The target was Mini-ribonuclease 3 from Eubacteriales.

Target sequence: MNLNEKQISRERALRLNPLVLAYVGDAVHALWLKSRLAVSSDRKAGALSKISNRLLSARAQSEACDRLSDFFDETEKDVFRRARNCHNNTPAKNATLEQYKKATGLEAVLGFLYVSGDAGRILELLNAAYEKGEEFI

Starting minibinder sequence: QEEYDYLQRAAIAAMIRRAQELEEELEAAKENGDDEEDIDAIEDLKHRWLGYINYFEEQGEMSEEDRELFEEILRIDQSR

Predicted starting complex, target first:
Amino acid sequence: MNLNEKQISRERALRLNPLVLAYVGDAVHALWLKSRLAVSSDRKAGALSKISNRLLSARAQSEACDRLSDFFDETEKDVFRRARNCHNNTPAKNATLEQYKKATGLEAVLGFLYVSGDAGRILELLNAAYEKGEEFI
Amino acid sequence: QEEYDYLQRAAIAAMIRRAQELEEELEAAKENGDDEEDIDAIEDLKHRWLGYINYFEEQGEMSEEDRELFEEILRIDQSR
């Protein structure tokens, strides 16, 4: 699924700041996750929000990222690495710096794929990261 | 080139709005007596966005208006 008709080339996407890519990726990730939760249960909006907040946390995204360690191609690994290297000086009470860096890397990969128009790859990665759909119900 | 600058400025402003929204959500969750795990998740999300914003602040990439908003968010966060 791609809501952005103004896609750019992969080369141009790689020139965007990695944290701008992570900003986009956060929205893509949240849309996919919340849509999946909404269609899989009769929970109220407030409960869905709490579940999505937990799953989008740095700890949860770090775990999702670990499940994807062999899935990234070379370009995705580069985007991931560049993005996690931007992250510093985070006040970290509820997650480690490494967990924040991993979450940033994953979000940047999703953002990169989105702006460059590879919606199929986004779904591939997210499905692999969350293959146990029962944990959402 | 100039297109990238506009996109980055827009993203920074949106990150600040996101952090402000998470701060409001955090306050509401505490007032509602939500579980500690749910409160921690909101705080974790807020801190990740603060980290993104801080990176741009250290690079000198923020307008004065955005920097002032960021400082206010940090002041509120540190009062916790």
């Amino acid at each position: 699924m791609n809501l952005n008709e103004k896609q750019i080339s992969r080369e141009r996407a790689l020139r965007l700041n990695p944290l701008v890519l992570a900003y986009v990726g956060d929205a893509v990730h949240a849309l996919w996750l919340k849509s999946r939760l909404a269609v899989s249960s009769d929970r109220k909006a407030g409960a869905l929000s709490k579940i999505s907040n937990r799953l989008l946390s740095a700890r949860a995204q770090s775990e999702a990222c670990d499940r994807l360690s062999d899935f990234f191609d070379e370009t995705e690994k580069d985007v991931f690495r560049r993005a996690r290297n931007c992250h510093n000086n985070t006040p970290a009470k509820n997650a480690t710096l490494e967990q924040y860096k991993k979450a940033t890397g994953l979000e940047a990969v999703l953002g990169f794929l989105y702006v460059s128009g590879d919606a199929g790859r986004i779904l591939e990665l997210l499905n692999a990261a969350y293959e146990k759909g029962e944990e959402f119900i | 080139q100039e297109e990238y600058d506009y996109l980055q400025r827009a993203a920074i402003a949106a990150m600040i709005r996101r952090a402000q929204e998470l701060e409001e959500e955090l306050e509401a969750a505490k007032e509602n007596g939500d579980d500690e795990e749910d409160i921690d998740a909101i705080e974790d999300l807020k801190h990740r966005w603060l980290g993104y914003i801080n990176y741009f602040e250290e690079q000198g990439e923020m307008s004065e208006e955005d920097r002032e908003l960021f400082e206010e968010i940090l002041r509120i966060d540190q009062s916790r």

All structures and binding outcomes here were predicted from models of the target–binder complex, and none was measured.

R48K, in the binder's second helix, was predicted to be beneficial. Arg48 had formed a salt bridge with target Asp26, hydrogen-bonded to the Leu56 backbone and rested against Tyr100 and Ala103. Lys48 gave up Leu56 and Ala103 but paired with both Asp26 and Glu107, while binder Tyr52 gained a hydrogen bond to Glu107. The slimmer side chain may have fitted this acidic site more easily. This design became the template.

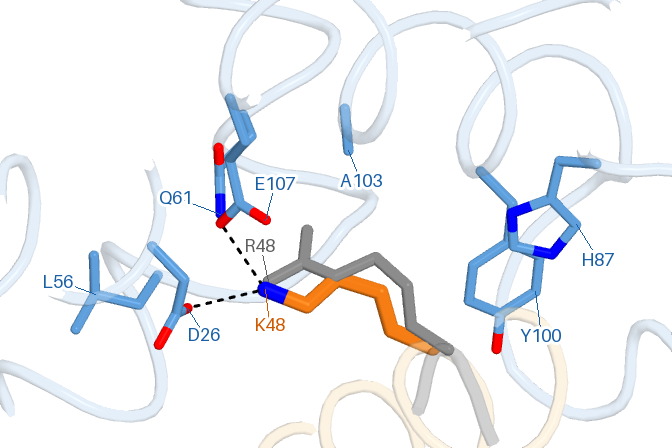
R48K near target Asp26, Tyr100 and Glu107, with the old side chain in gray, the new one in orange and target residues in blue. Each close-up shows one of several predicted models, with close polar atoms joined by dashes; only those that persist from model to model count as bonds in the text.

A14G+D44S was also predicted to be beneficial. In the first helix, Gly14 lost most of alanine's contact with target Tyr23. In the second, Ser44 kept a hydrogen bond to the target's Ala58 backbone but shed aspartate's bond to Arg59 and its packing on Ser57 and Ala58. These losses did not explain the gain, and neither edit could be credited alone. Both were carried forward.

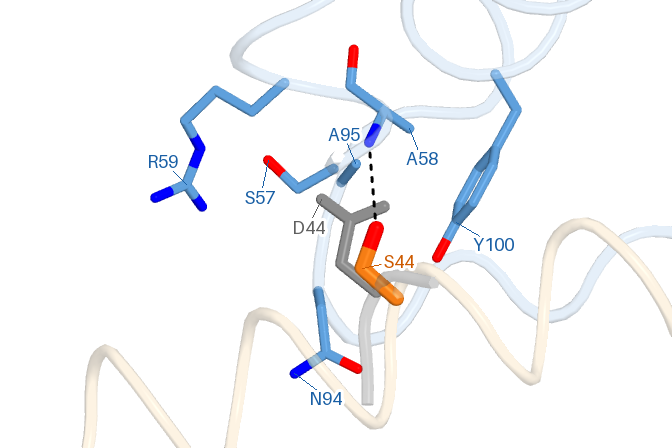
D44S beside target Ser57, Ala58 and Arg59.

For Y52H+I76E, the prediction was deleterious. Binder Tyr52 had nestled among target Leu19, Ala22, His87 and Thr104, with hydrogen bonds to Thr104 and Glu107. His52 retained only packing against Leu19 and Thr104. Position 76, in the third helix, had no lasting target contact before or after, so the cost could not be assigned to either edit.

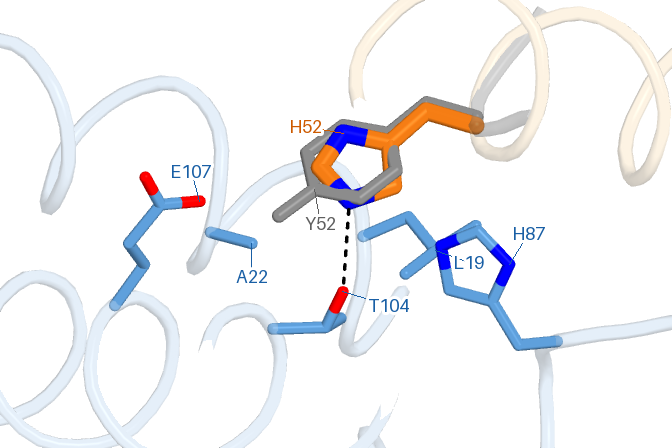
Y52H among target Leu19, Ala22, His87, Thr104 and Glu107.

A10S+E37Q+E43M came out neutral in the prediction. Binder residue 10 only grazed target Tyr23 in either form. Gln37 drew back from Arg54, and Met43 gave up glutamate's salt bridge with Lys93. New packing, of binder Ser44 on target Ser57 and binder Leu50 on target Pro91, may have compensated. The template stayed as it was.

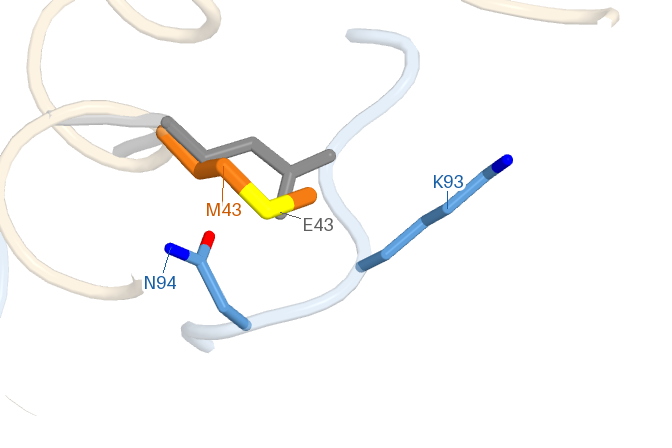
E43M near target Lys93 and Asn94.

The next design, Y4D+L45R+E68A, was predicted to be beneficial. Binder Asp4 traded tyrosine's hydrogen bond with target Arg15 for a salt bridge with Arg12, still touching Leu16. Arg45 preserved leucine's packing on target Asn53 and Leu56 and added a hydrogen bond to Asn53, as a long side chain with a polar tip can. Binder Lys48 also gained a bond to target Gln61, while residue 68 stayed off the interface. The new polar contacts plausibly helped, though no edit was isolated. All three entered the template.

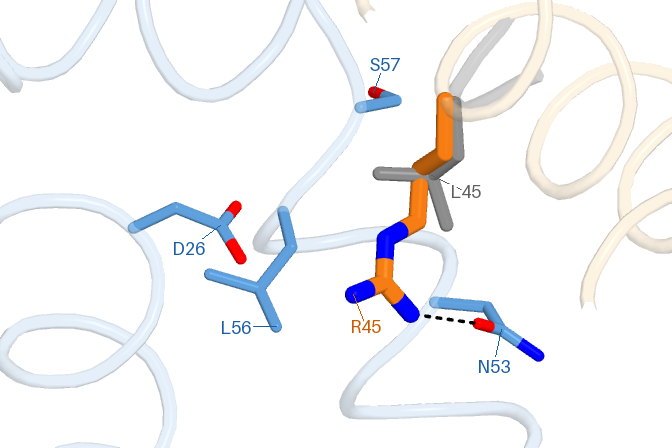
L45R beside target Asp26, Asn53 and Leu56.

A deleterious effect was predicted for Q8R+D77Y. Binder Arg8 lay against target Val20 as glutamine had, and residue 77 made no stable contact. Elsewhere, binder His47 lost its packing on target Pro91 and Tyr52 lost its bond to target Glu107. The contacts at the edited positions offered no clear cause.

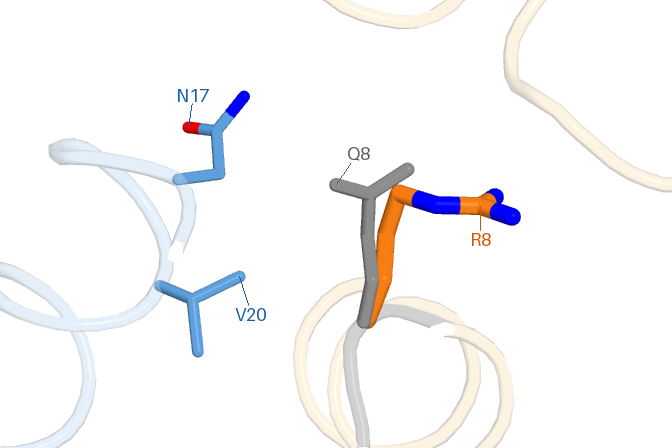
Q8R near target Asn17 and Val20.

Y6D+K46L+M62L was predicted to be neutral. None of these binder positions, in the first helix, the second helix and a loop respectively, engaged the target consistently before or after. That probably explained their tolerance of changes in charge and shape.

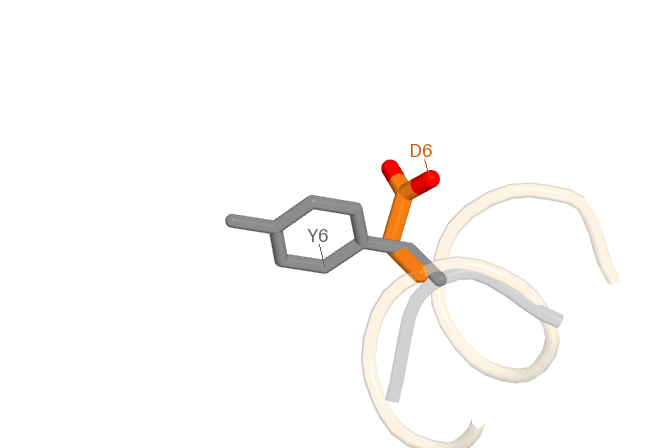
Y6D, with no target residue close enough to be drawn.

With D38I+F56L, the modeled effect was deleterious. Binder Ile38 still leaned on target Lys50 but could not replace aspartate's salt bridge to Arg54, and neighboring Ala41 also lost touch with Arg54. At the far end of the same helix, Leu56 kept phenylalanine's contact with target Leu19 but no longer reached Asn17. Either the lost charge or the lost ring could have contributed.

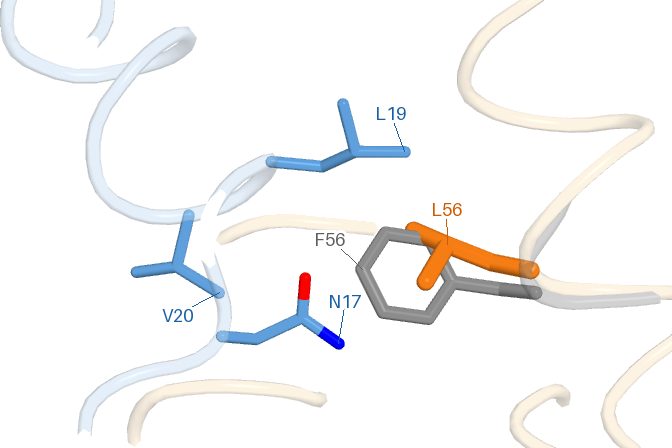
F56L beside target Asn17, Leu19 and Val20.

S44D+K48R+E57K, which restored two starting residues, was predicted to be deleterious. Binder Asp44 made more contacts than serine, including a hydrogen bond to target Tyr100. Arg48 regained the target's Leu56 backbone and Ala103 and stayed paired with Glu107, but lost Asp26 and Gln61; binder Arg45 took up Asp26 instead. Binder residue 57 remained away from the target. The result agreed with the earlier preference for lysine over arginine at position 48, although the edits were not separated.

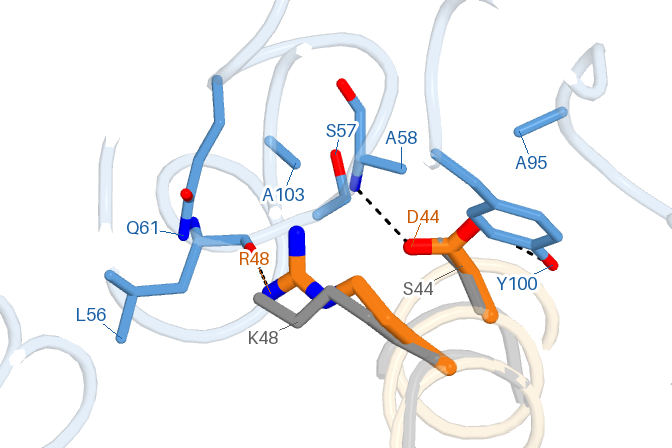
K48R and S44D near target Leu56, Ala58, Gln61 and Tyr100.

The prediction for D4W+Y52H+Y55F was deleterious too. Binder Trp4 touched target Leu16 but forfeited the salt bridge with Arg12. His52 held on to Leu19 and Thr104 while losing Ala22, His87 and Glu107. Phe55 packed against target Leu19 and Cys86 just as tyrosine had, making the other two edits likelier sources of the penalty.

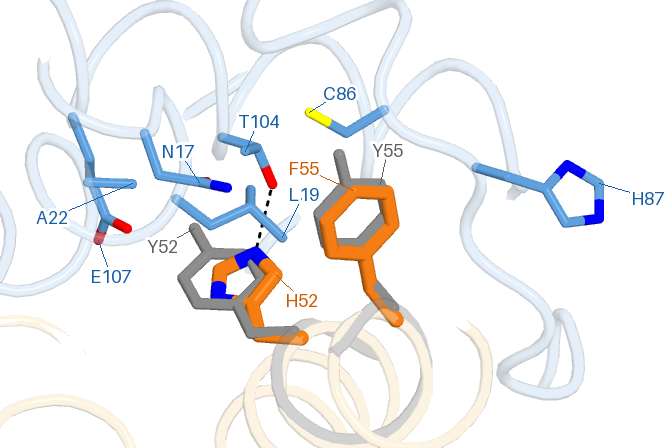
Y52H and Y55F near target Leu19, Cys86, His87 and Thr104.

On its own, A11W was predicted to be deleterious. Binder Ala11 had sat against target Val20 and Tyr23, and tryptophan extended that contact to Val24. However, binder Glu3 and Asp4 lost their salt bridges to target Arg12, and Gln8 came off Val20. The bulky ring probably displaced the first helix, costing more than its added packing returned.

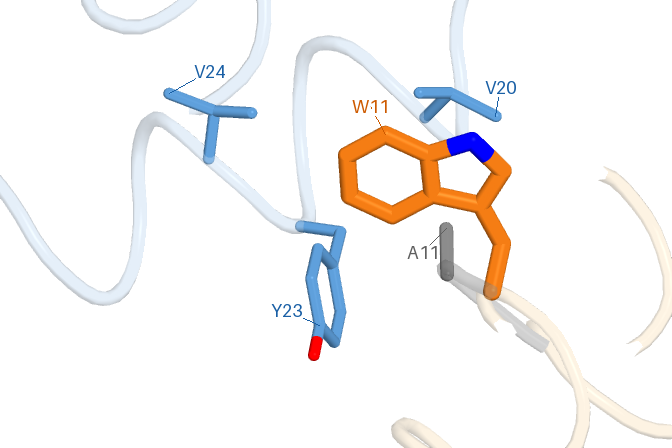
A11W against target Val20, Tyr23 and Val24.

K46L+W49V+D77Y gave a neutral prediction. Binder Trp49 had covered target Tyr23 and Asp26, and valine reached neither; residues 46 and 77 remained out of contact. Binder Glu37 and Asp38 lost their salt bridges to target Arg54, but Asp38 paired with Lys50 and His47 bonded to the Pro91 backbone. The tryptophan seemed dispensable in this combination.

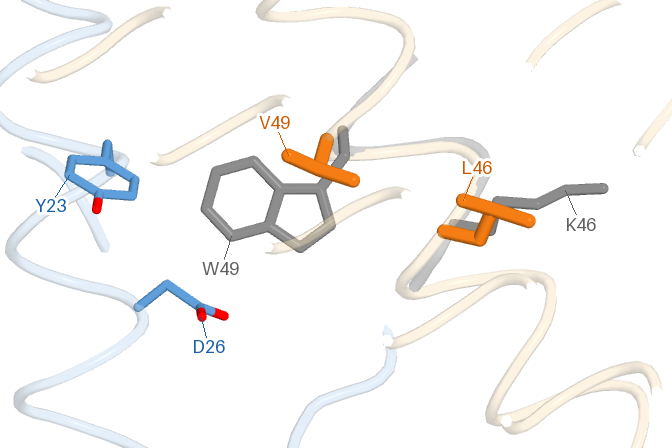
W49V and K46L, shown with target Tyr23 and Asp26.

E21S+Y52H was predicted to be neutral as well. Binder residue 21 had no persistent partner in either form. His52 lost target Ala22 and Glu107, but here it kept Leu19 and hydrogen-bonded to both His87 and Thr104, so histidine appeared able to fill part of tyrosine's role.

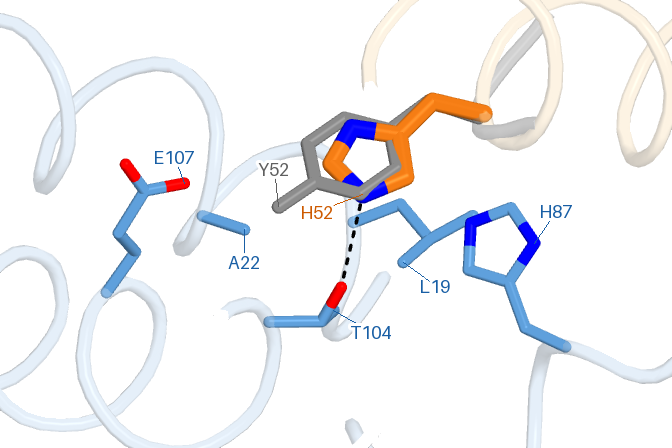
Y52H near target Leu19, His87 and Thr104.

Y52H alone was likewise neutral in the model. Histidine packed on target Leu19 and Thr104 and kept the Thr104 hydrogen bond, which apparently sufficed without Ala22, His87 or Glu107. The earlier penalties in designs carrying His52 therefore probably arose from the accompanying edits or their combination with it.

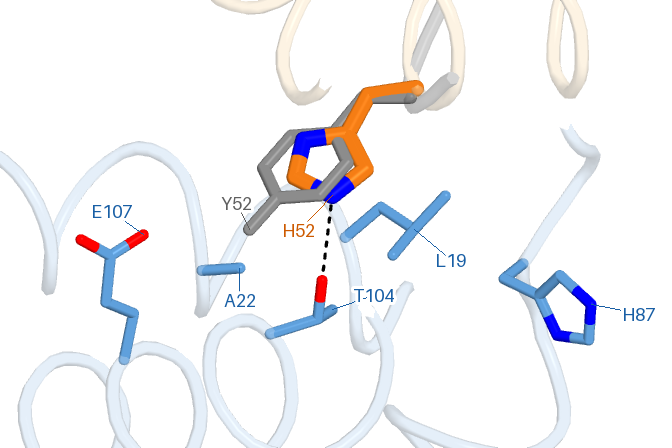
Y52H with target Leu19, Thr104 and Glu107.

The modeled outcome of G51N+N54V was neutral. Both binder positions had only skimmed the target loop from His87 to Thr90. Asn51 settled against Thr90, while Val54 scarcely reached it. Binder Glu43 and His47 exchanged their contacts with target Lys93 and Pro91 for hydrogen bonds to Asn94, suggesting that this loop allowed several comparable arrangements.

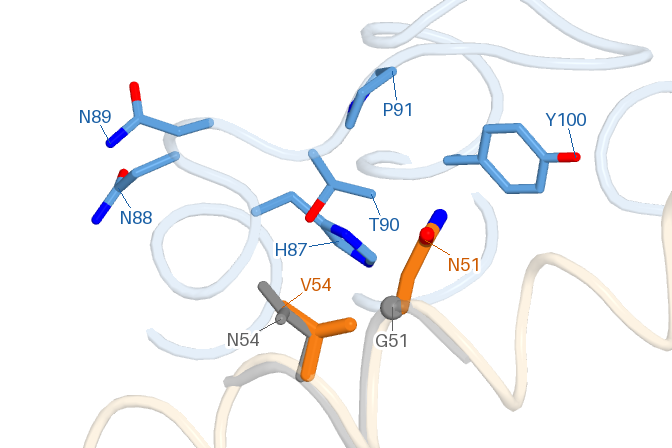
G51N and N54V beside target Asn88, Asn89 and Thr90.

D34Y+A41G+K48N was predicted to be neutral. In the binder's loop, Tyr34 replaced a salt bridge to target Lys50 with packing, and Asp38 switched its pairing from Arg54 to Lys50. Gly41 lost most of alanine's contact with target Asn53 and Arg54. Asn48 kept only Tyr100, abandoning Asp26, Glu107 and Gln61. The contacts did not explain this tolerance, but it suggested that lysine's advantage over arginine could have owed as much to fit as to salt bridges.

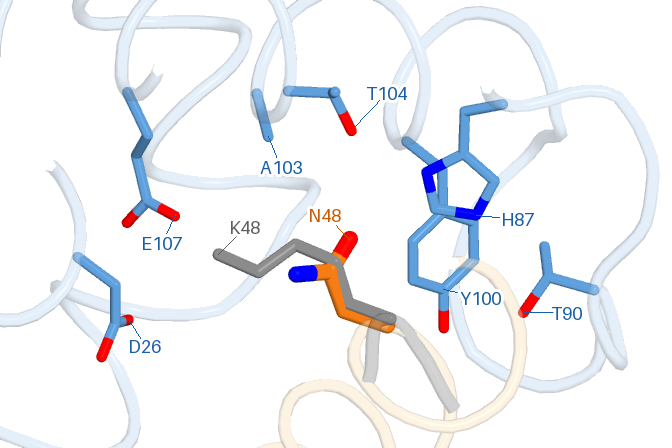
K48N near target Asp26, Tyr100 and Glu107.

R45E+Y52P+E58D was predicted to be strongly deleterious. Binder Glu45 lost target Asn53 and Leu56 and brought a negative charge close to Asp26. Pro52 touched Leu19 and His87 but made no hydrogen bonds, and proline tends to disrupt a helix. The shorter Asp58 lost glutamate's hydrogen bond to target Asn89. Charge repulsion and a distorted second helix were both plausible causes, with their shares unresolved.

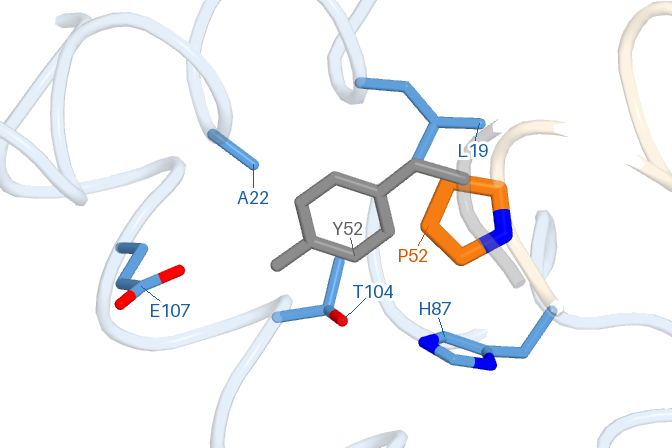
Y52P among target Leu19, Ala22, His87 and Thr104.

The best design overall was the template carrying Y4D+A14G+D44S+L45R+R48K+E68A. It was predicted to bind far better than the starting design, with a confidently modeled interface.

Final sequence: QEEDDYLQRAAIAGMIRRAQELEEELEAAKENGDDEEDIDAIESRKHKWLGYINYFEEQGEMSEEDRALFEEILRIDQSR

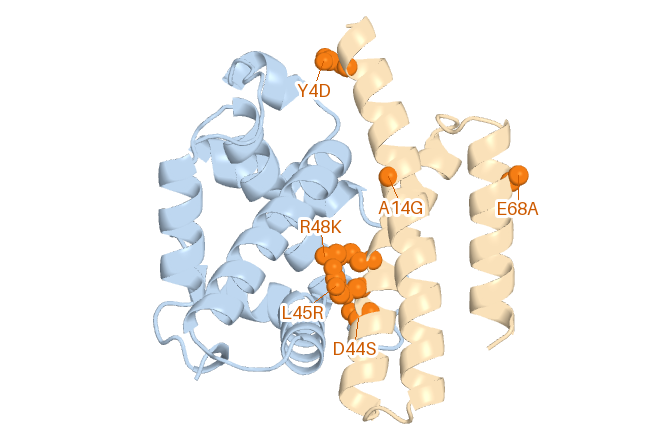
The final complex, with the target in pale blue, the binder in pale orange and side chains that differ from the start as orange spheres.

The predictions favored a binder whose second helix carried most of the interface. At its center were Lys48, facing target Asp26 and Glu107 and preferred over arginine, and Arg45 along target Asn53 and Leu56. Small Ser44 beside the target's Ala58 backbone was favored too, though it and Arg45 were only tested with other edits. Aromatic side chains at binder positions 52, 55 and 56 surrounded target Leu19, with either tyrosine or histidine serving at 52. The first helix did best with small Ala11 against target Val20 and Tyr23. Acidic binder residues met the basic patches, Glu3 and Asp4 at Arg12, and Asp34, Glu37 and Asp38 at Lys50 and Arg54, although several of those pairings could be lost or exchanged.

The clearest thing to avoid was bulk at binder position 11. On evidence from combined edits, the predictions also disfavored an acid at 45, proline at 52, and hydrophobic replacements for Asp4, Asp38 or Phe56.